Target, a bacterial formaldehyde-activating enzyme: MYIGEAFVGSGPNAAHINVFIGPKDGPVGTAIASSVAAPRMGYIPFMVIHKPNVPVKPATLFSAKADLRGDTHSNMTWGPAQAGIAKAVYECTQESVLPREAEDNWAIIAGVWVNWEADDADLIYSHNHEAMRLAITRAMNHLPSKEEIKAANDDPGNPFYTPKLE

Starting binder, a nanobody: EVQVVESGGGLVQPGGSLRLSCAASGFTYGFSMVTVGWYRQAPGNQHERVAIIYVTGSTYYPDSVKGRFTISRDNAKNTGYLQMNSLKSEDTAVYYCATEETYGGPNGKAYWGQGTQVTVSS

Predicted structure:
Amino acid sequence: MYIGEAFVGSGPNAAHINVFIGPKDGPVGTAIASSVAAPRMGYIPFMVIHKPNVPVKPATLFSAKADLRGDTHSNMTWGPAQAGIAKAVYECTQESVLPREAEDNWAIIAGVWVNWEADDADLIYSHNHEAMRLAITRAMNHLPSKEEIKAANDDPGNPFYTPKLE
Amino acid sequence: EVQVVESGGGLVQPGGSLRLSCAASGFTYGFSMVTVGWYRQAPGNQHERVAIIYVTGSTYYPDSVKGRFTISRDNAKNTGYLQMNSLKSEDTAVYYCATEETYGGPNGKAYWGQGTQVTVSS
Repeated sequence: MYIGEAFVGSGPNAAHINVFIGPKDGPVGTAIASSVAAPRMGYIPFMVIHKPNVPVKPATLFSAKADLRGDTHSNMTWGPAQAGIAKAVYECTQESVLPREAEDNWAIIAGVWVNWEADDADLIYSHNHEAMRLAITRAMNHLPSKEEIKAANDDPGNPFYTPKLE
Repeated sequence: EVQVVESGGGLVQPGGSLRLSCAASGFTYGFSMVTVGWYRQAPGNQHERVAIIYVTGSTYYPDSVKGRFTISRDNAKNTGYLQMNSLKSEDTAVYYCATEETYGGPNGKAYWGQGTQVTVSS
């Protein structure tokens, strides 16, 4: 199972995506079936589509990390965020970031956060497209590296807090 | 402190070319971890996004400039660029560089320059 994470942008239109990638007959496929059979979190998980009746390959479950709030947030989530993810999955397959056998034999879970204050559909699209490409690429390459982790531990921080070292 | 400064604007004839520069520094994770965007605003209009380049090199353009404008970046020089070709009178605007750190989060900010005027007229 491959695991990746990416965060793109800032403010209300930022994208944050976690991915779990692997064979359909393994833990990823089991988690997808469980999520669809017993939905939680105040929303219904759904399969990412290119267009109606044309789901992406590998099969990708969209799992929202923020409860849907009102029409604007729901539209940003189901519209441009999904569309960016769909494009990224296709491109990663065509560019051999995902192996060719993954199309029919693997699946992806995408944990997707869309801010309740999101207000720019085209930025939501482009940020989520980029975040999904990064998350898949880093997952498939086993990133971050040991060197990256050590460097980050020496200069840590996140958008909400920077530790004071020494 | 984050600083963003545009340059390269000016007066040009229709069909001409300009190259805008965006010098940007002071980011927590360095310029290489910054998304660069170019926006423009003509009088009486809202900001229009005309190009984005991400840290991976991925680019986005609206149909109004696709094929005519090219965004690029030089991480060694902490600089983004907008090459504008085949300029039309409707491209007349103040052009702004906007930058976002990749890990800016929900409280993160876009940092904007002061803008550079581009005027396309005979």

Residues are numbered sequentially along each chain, without an antibody numbering scheme. The site includes a target helix carrying S126, H127, H129 and E130, which faces the binder's CDR2. Beside it, a target strand and loop running from F7 to G11 meet CDR3, which also reaches target W113 and F160.

All structures and binding outcomes here are predicted, not measured. Each mutant is made from the working design, the best so far, and compared with it.

Q: If we make E100D in CDR3, do we lose affinity?

A: No, predicted affinity is kept. Binder E100 rests against target G9 and hydrogen-bonds to target H127. The shorter aspartate bonds to target S10 instead, which may compensate. With no gain, the working design keeps E100.

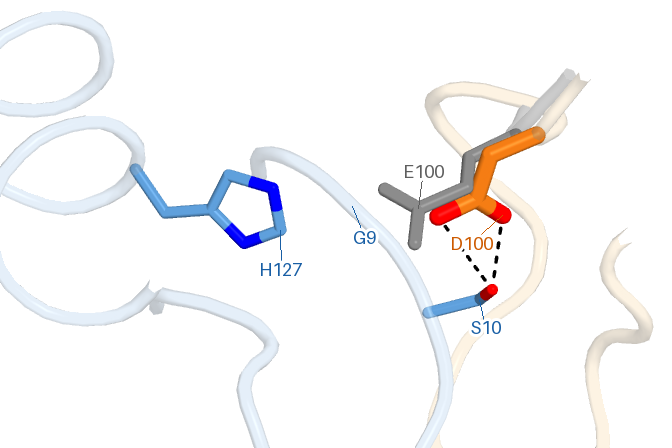
E100D is shown with target G9, S10 and H127, with the old side chain gray, the new one orange and target residues blue. In every panel, a dashed line is a polar contact in that particular model; the text follows the consensus of the predictions, so the two can differ.

Q: Does the nanobody bind better with Y54R in CDR2 and Y103M in CDR3?

A: No, it is predicted to bind far worse. Binder Y54 lies against target V8, S126, H127 and E130 and hydrogen-bonds to S126, while binder Y103 meets target F7. Both rings are lost together, and the mutant cannot be placed reliably, so its new contacts are unknown.

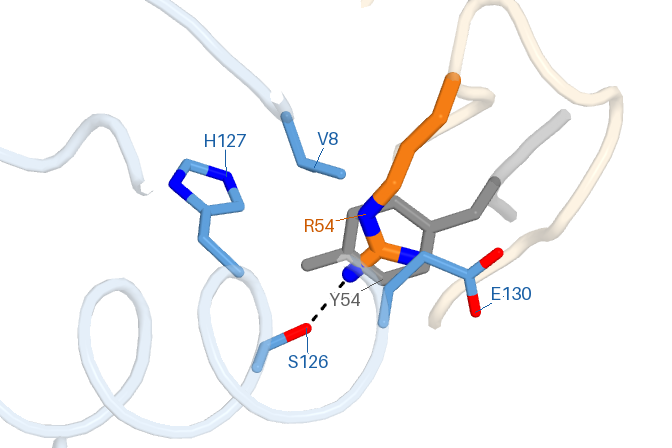
Y54R is shown with target V8, S126, H127 and E130.

Q: Do Y54F and S58F, both in CDR2, leave binding unchanged?

A: No, predicted binding goes down. The mutations remove the hydroxyls that bond to target S126 and E130, and the resulting pose is uncertain. Either loss, or the added bulk at binder position 58, could be responsible.

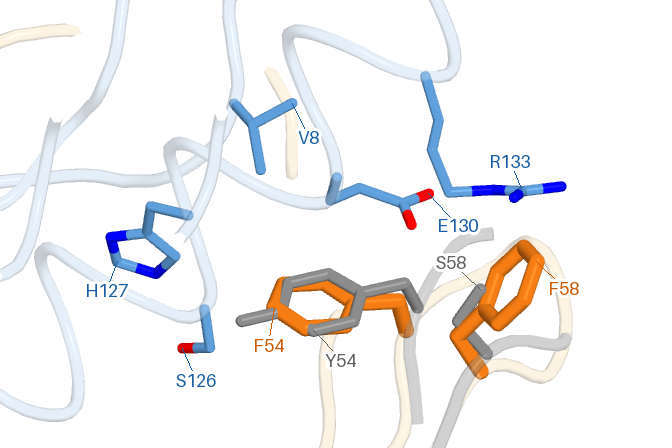
Y54F and S58F appear with target V8, S126, H127, E130 and R133.

Q: Could you tell me whether Y54R with P106R is likely to hurt the interaction?

A: Yes, it is predicted to hurt it badly. P106 in CDR3 nestles against target W113 and F160, an aromatic surface that plausibly suits proline better than a long, charged chain. No dependable pose emerges, and this pair does not reveal the cost of P106R itself.

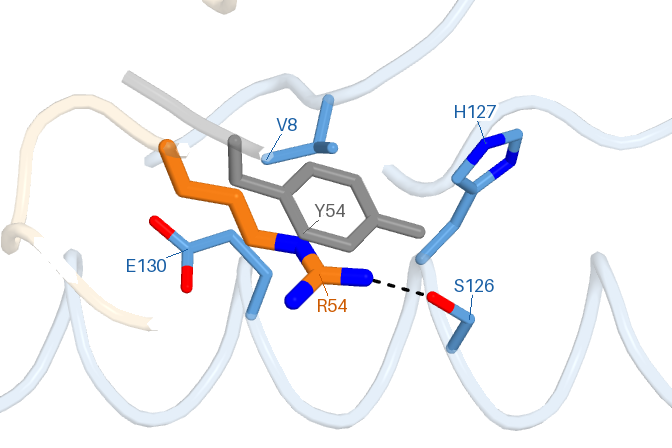
Y54R is drawn beside target V8, S126, H127 and E130.

Q: Is the CDR3 mutant A110L a stronger or weaker binder than the working design?

A: Neither, it is predicted to be about on par. Binder A110 only grazes target S10, and leucine finds no lasting contact. The bond from binder E100 to target H127 disappears at no evident cost. The mutation is not kept.

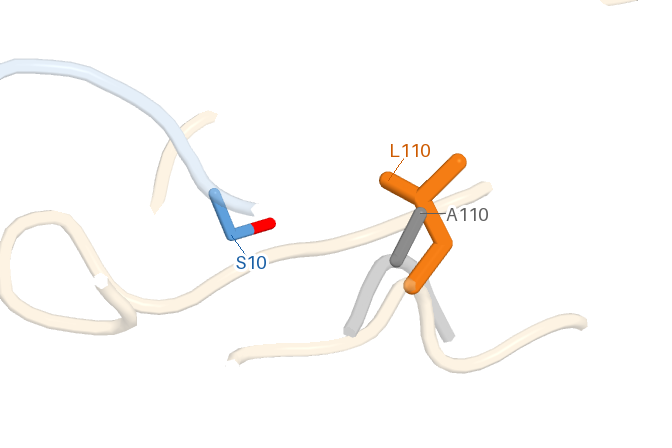
A110L is shown with target S10.

Q: True or false: G108L in CDR3 strengthens binding.

A: False; predicted binding gets weaker. Binder G108 makes a backbone hydrogen bond with the backbone of target G11. Leucine may crowd this close approach or restrict the loop's shape, though the mutant's placement is too uncertain to tell.

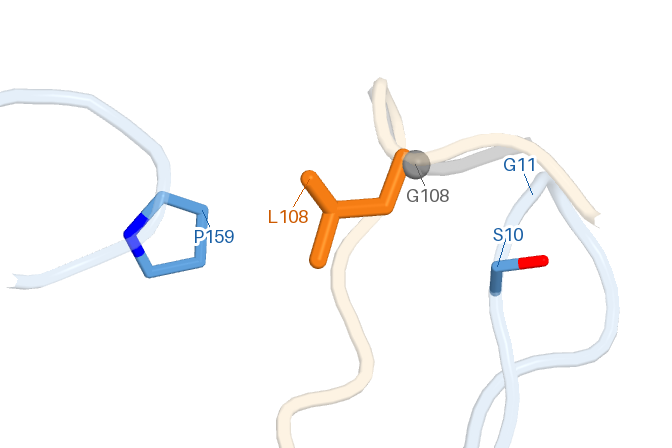
G108L appears with target S10, G11 and P159.

Q: If we make Y54R alone, do we lose affinity?

A: Yes, predicted affinity falls sharply, and no reliable pose remains. A flexible, charged arginine probably cannot reproduce the tyrosine's fit between target V8 and the helix, even with E130 nearby. This mutation could account for both earlier losses that include it, leaving Y103M and P106R unjudged.

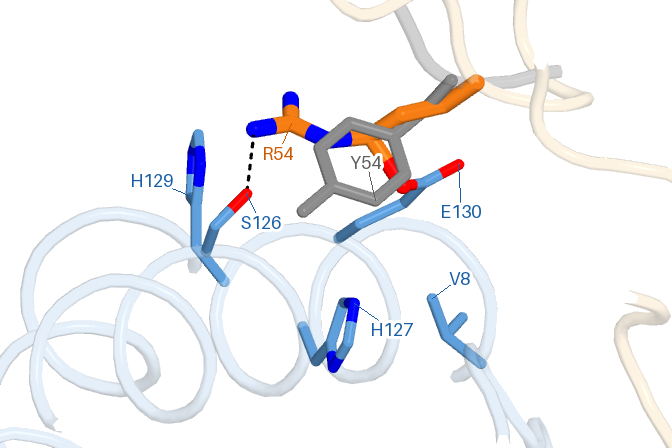
Y54R is shown with target V8, S126, H127, H129 and E130.

Q: Does the nanobody bind better with E100Q and T102E in CDR3?

A: No, far worse in the prediction. Binder E100 bonds to target H127, and binder T102 pairs its backbone with that of target G9. Moving a negative charge along the loop may disturb this arrangement, but there is no trustworthy pose, and neither mutation is tested alone.

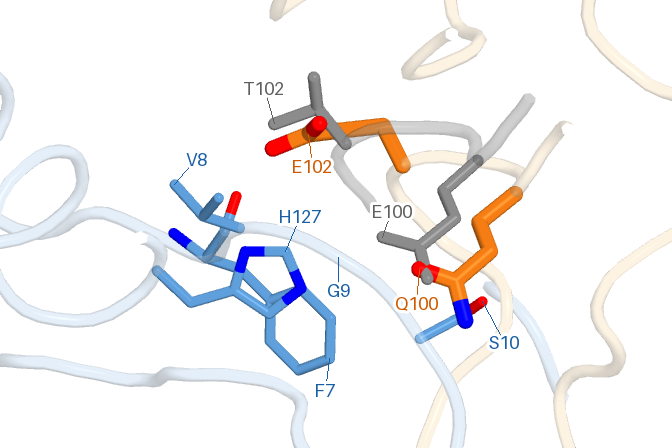
E100Q and T102E are drawn with target F7, V8, G9, S10 and H127.

Q: Do T102R and G105I leave binding unchanged?

A: No, computed binding drops steeply. These CDR3 positions make backbone bonds to target G9 and G11, respectively, and the mutant has no clear docking position. Branched isoleucine may resist a turn that glycine allows, though the arginine could also contribute.

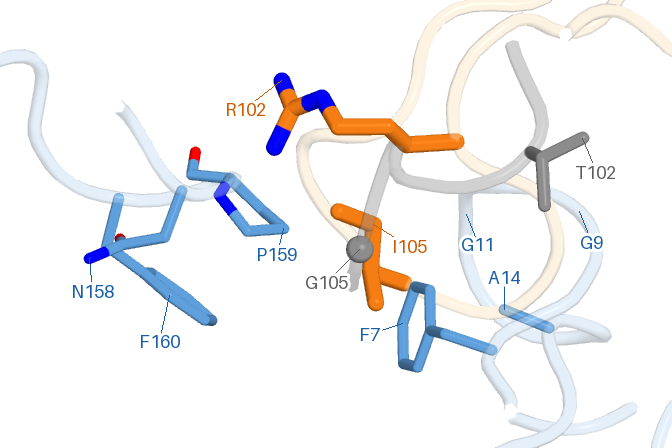
G105I and T102R are laid onto the working design's pose, near target F7, G9, G11, A14, N158, P159 and F160.

Q: Could you tell me whether T28P in CDR1 with S58T in CDR2 is likely to hurt the interaction?

A: No, it is predicted to help, and this mutant becomes the working design. Binder position 28 has no stable target contact before or after, while T58 keeps a hydroxyl bonded to target E130. Binder E101 also gains a backbone hydrogen bond to target S10. Proline might stiffen CDR1, but the gain belongs to the pair.

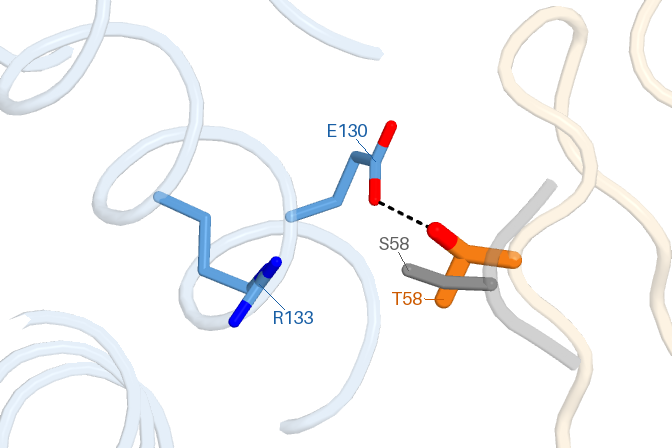
S58T is shown with target E130 and R133.

Q: Is the CDR1 mutant Y29K a stronger or weaker binder than the working design?

A: Stronger, by prediction, so K29 is carried forward. Neither tyrosine nor lysine here touches the target consistently. Binder Y60 gains a hydrogen bond to the backbone of target S126, suggesting an indirect effect that the contacts do not otherwise explain.

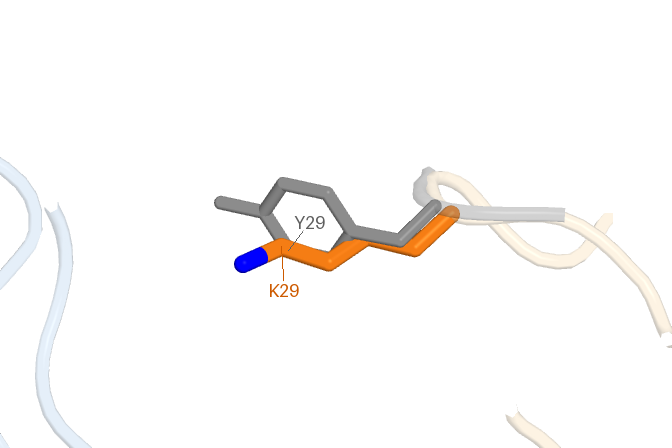
Y29K is shown with no target residue close enough to draw.

Q: True or false: E101Y with G108T in CDR3 strengthens binding.

A: False; modelled binding gets much weaker. Binder position 101 loses its backbone bond to target S10, and the tyrosine merely brushes target G9. Binder T108 retains the backbone bond to target G11. New contacts, from binder E100 to target S10 and binder N107 to target F160, evidently do not compensate. Either mutation might strain the loop.

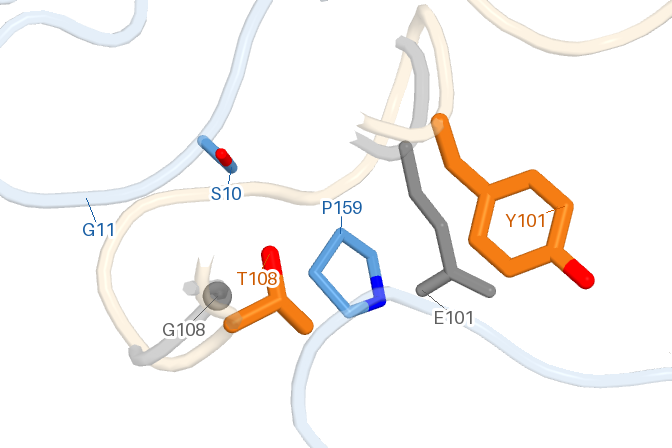
G108T and E101Y appear with target S10, G11 and P159.

Q: If we make T58S and Y60H in CDR2, do we lose affinity?

A: No, we gain predicted affinity, and both enter the working design. The restored serine still bonds to target E130. Like the tyrosine, H60 lies against target S126 and H129 and bonds to H129, but it gives up target Y125 and the S126 backbone bond. Binder framework residue R49 trades its salt bridge with target D120 and contact with L123 for a hydrogen bond to S126. The smaller ring may fit the helix better, though its effect is not isolated.

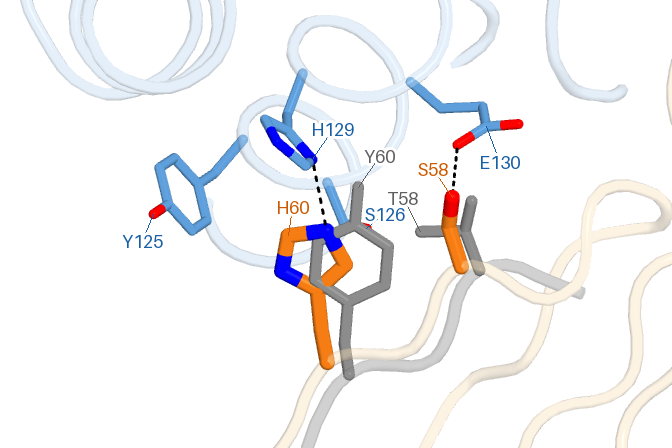
Y60H and T58S are shown with target Y125, S126, H129 and E130.

Q: Does the nanobody bind better with Y54N and P106R?

A: No, it is expected to bind far worse. Binder Y54 now hydrogen-bonds to the backbones and side chains of target S126 and H127. Asparagine is polar but probably too small to replace the ring, and the proline against target W113 and F160 is lost too. The mutant settles into no convincing pose.

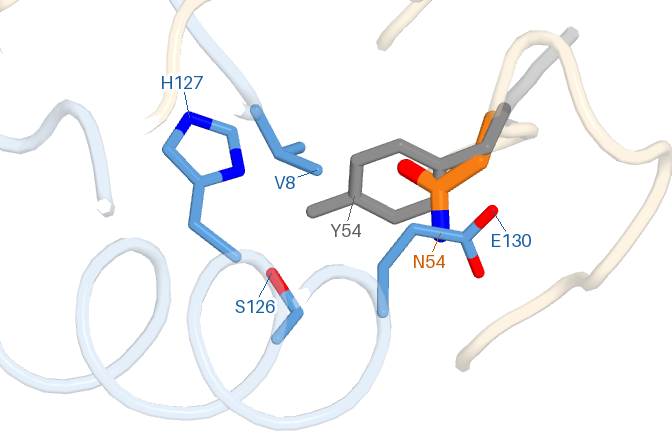
Y54N is laid onto the working design's pose, beside target V8, S126, H127 and E130.

Q: Does E100D leave binding unchanged in the present working design?

A: No, predicted binding goes far down. Binder E100 now touches target G9 and S10 and bonds to H127 and the S10 backbone, whereas aspartate engages only S10. The same mutation is tolerated in the starting design, so glutamate's reach may matter more in this setting. The contacts do not fully explain the difference.

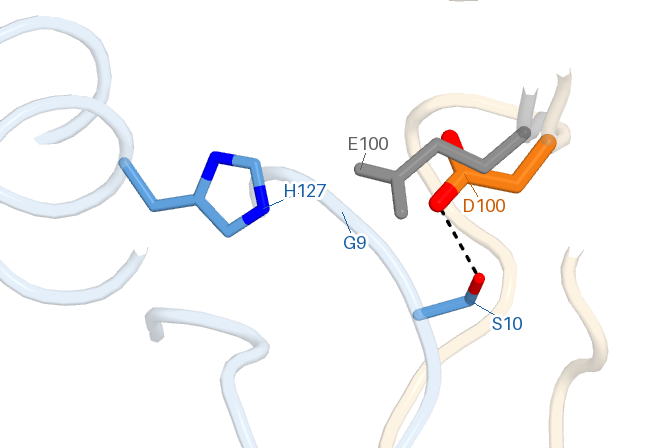
E100D is drawn with target G9, S10 and H127.

Q: Could you tell me whether G104E with G105D in CDR3 is likely to hurt the interaction?

A: Yes, the predicted harm is large. Both glycines lose their backbone bonds to target G9, as does binder T102, and binder Y103 leaves target F7. Binder E104 touches F7 but sits near the like charge of target E5, while binder D105 keeps the bond to target G11 and meets P159. Repulsion and a distorted loop are plausible causes.

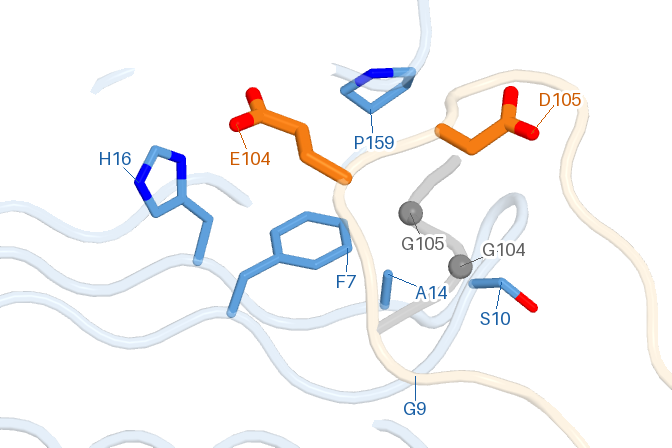
G105D and G104E appear with target F7, G9, S10, A14, H16 and P159.

The best design overall carries T28P, Y29K and Y60H: EVQVVESGGGLVQPGGSLRLSCAASGFPKGFSMVTVGWYRQAPGNQHERVAIIYVTGSTHYPDSVKGRFTISRDNAKNTGYLQMNSLKSEDTAVYYCATEETYGGPNGKAYWGQGTQVTVSS

It is predicted to bind far better than the starting design, with moderate confidence in its modelled interface.

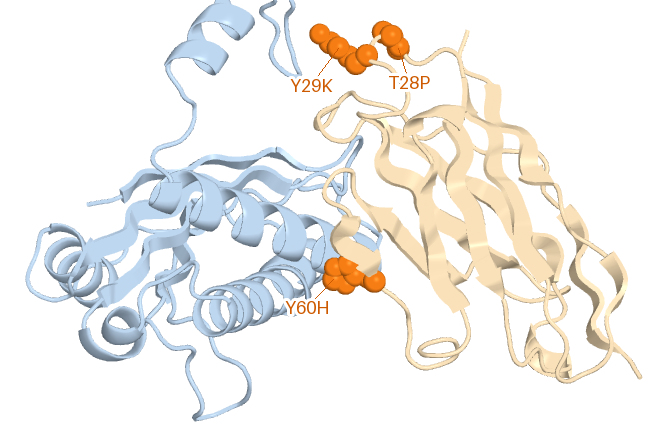
The final complex is shown with the target pale blue, the binder pale orange and side chains that differ from the start as orange spheres.

Against the target helix, the predictions favor a binder with tyrosine at 54 for packing and hydrogen bonding, small hydroxyl side chains at 56 and 58 facing target E130, and histidine at 60, alongside S58, meeting target H129. Against target G9 to G11, they favor close backbone pairing by CDR3, with glycines at 104, 105 and 108 and glutamate at 100 reaching target H127. Binder Y103 and P106 cover target aromatics, though neither is tested alone. Away from the interface, they favor K29, with P28 retained but unproven by itself.

The changes to avoid, on these predictions, are replacing binder Y54, shortening E100 in the final design, and adding bulk or negative charge at the CDR3 glycines.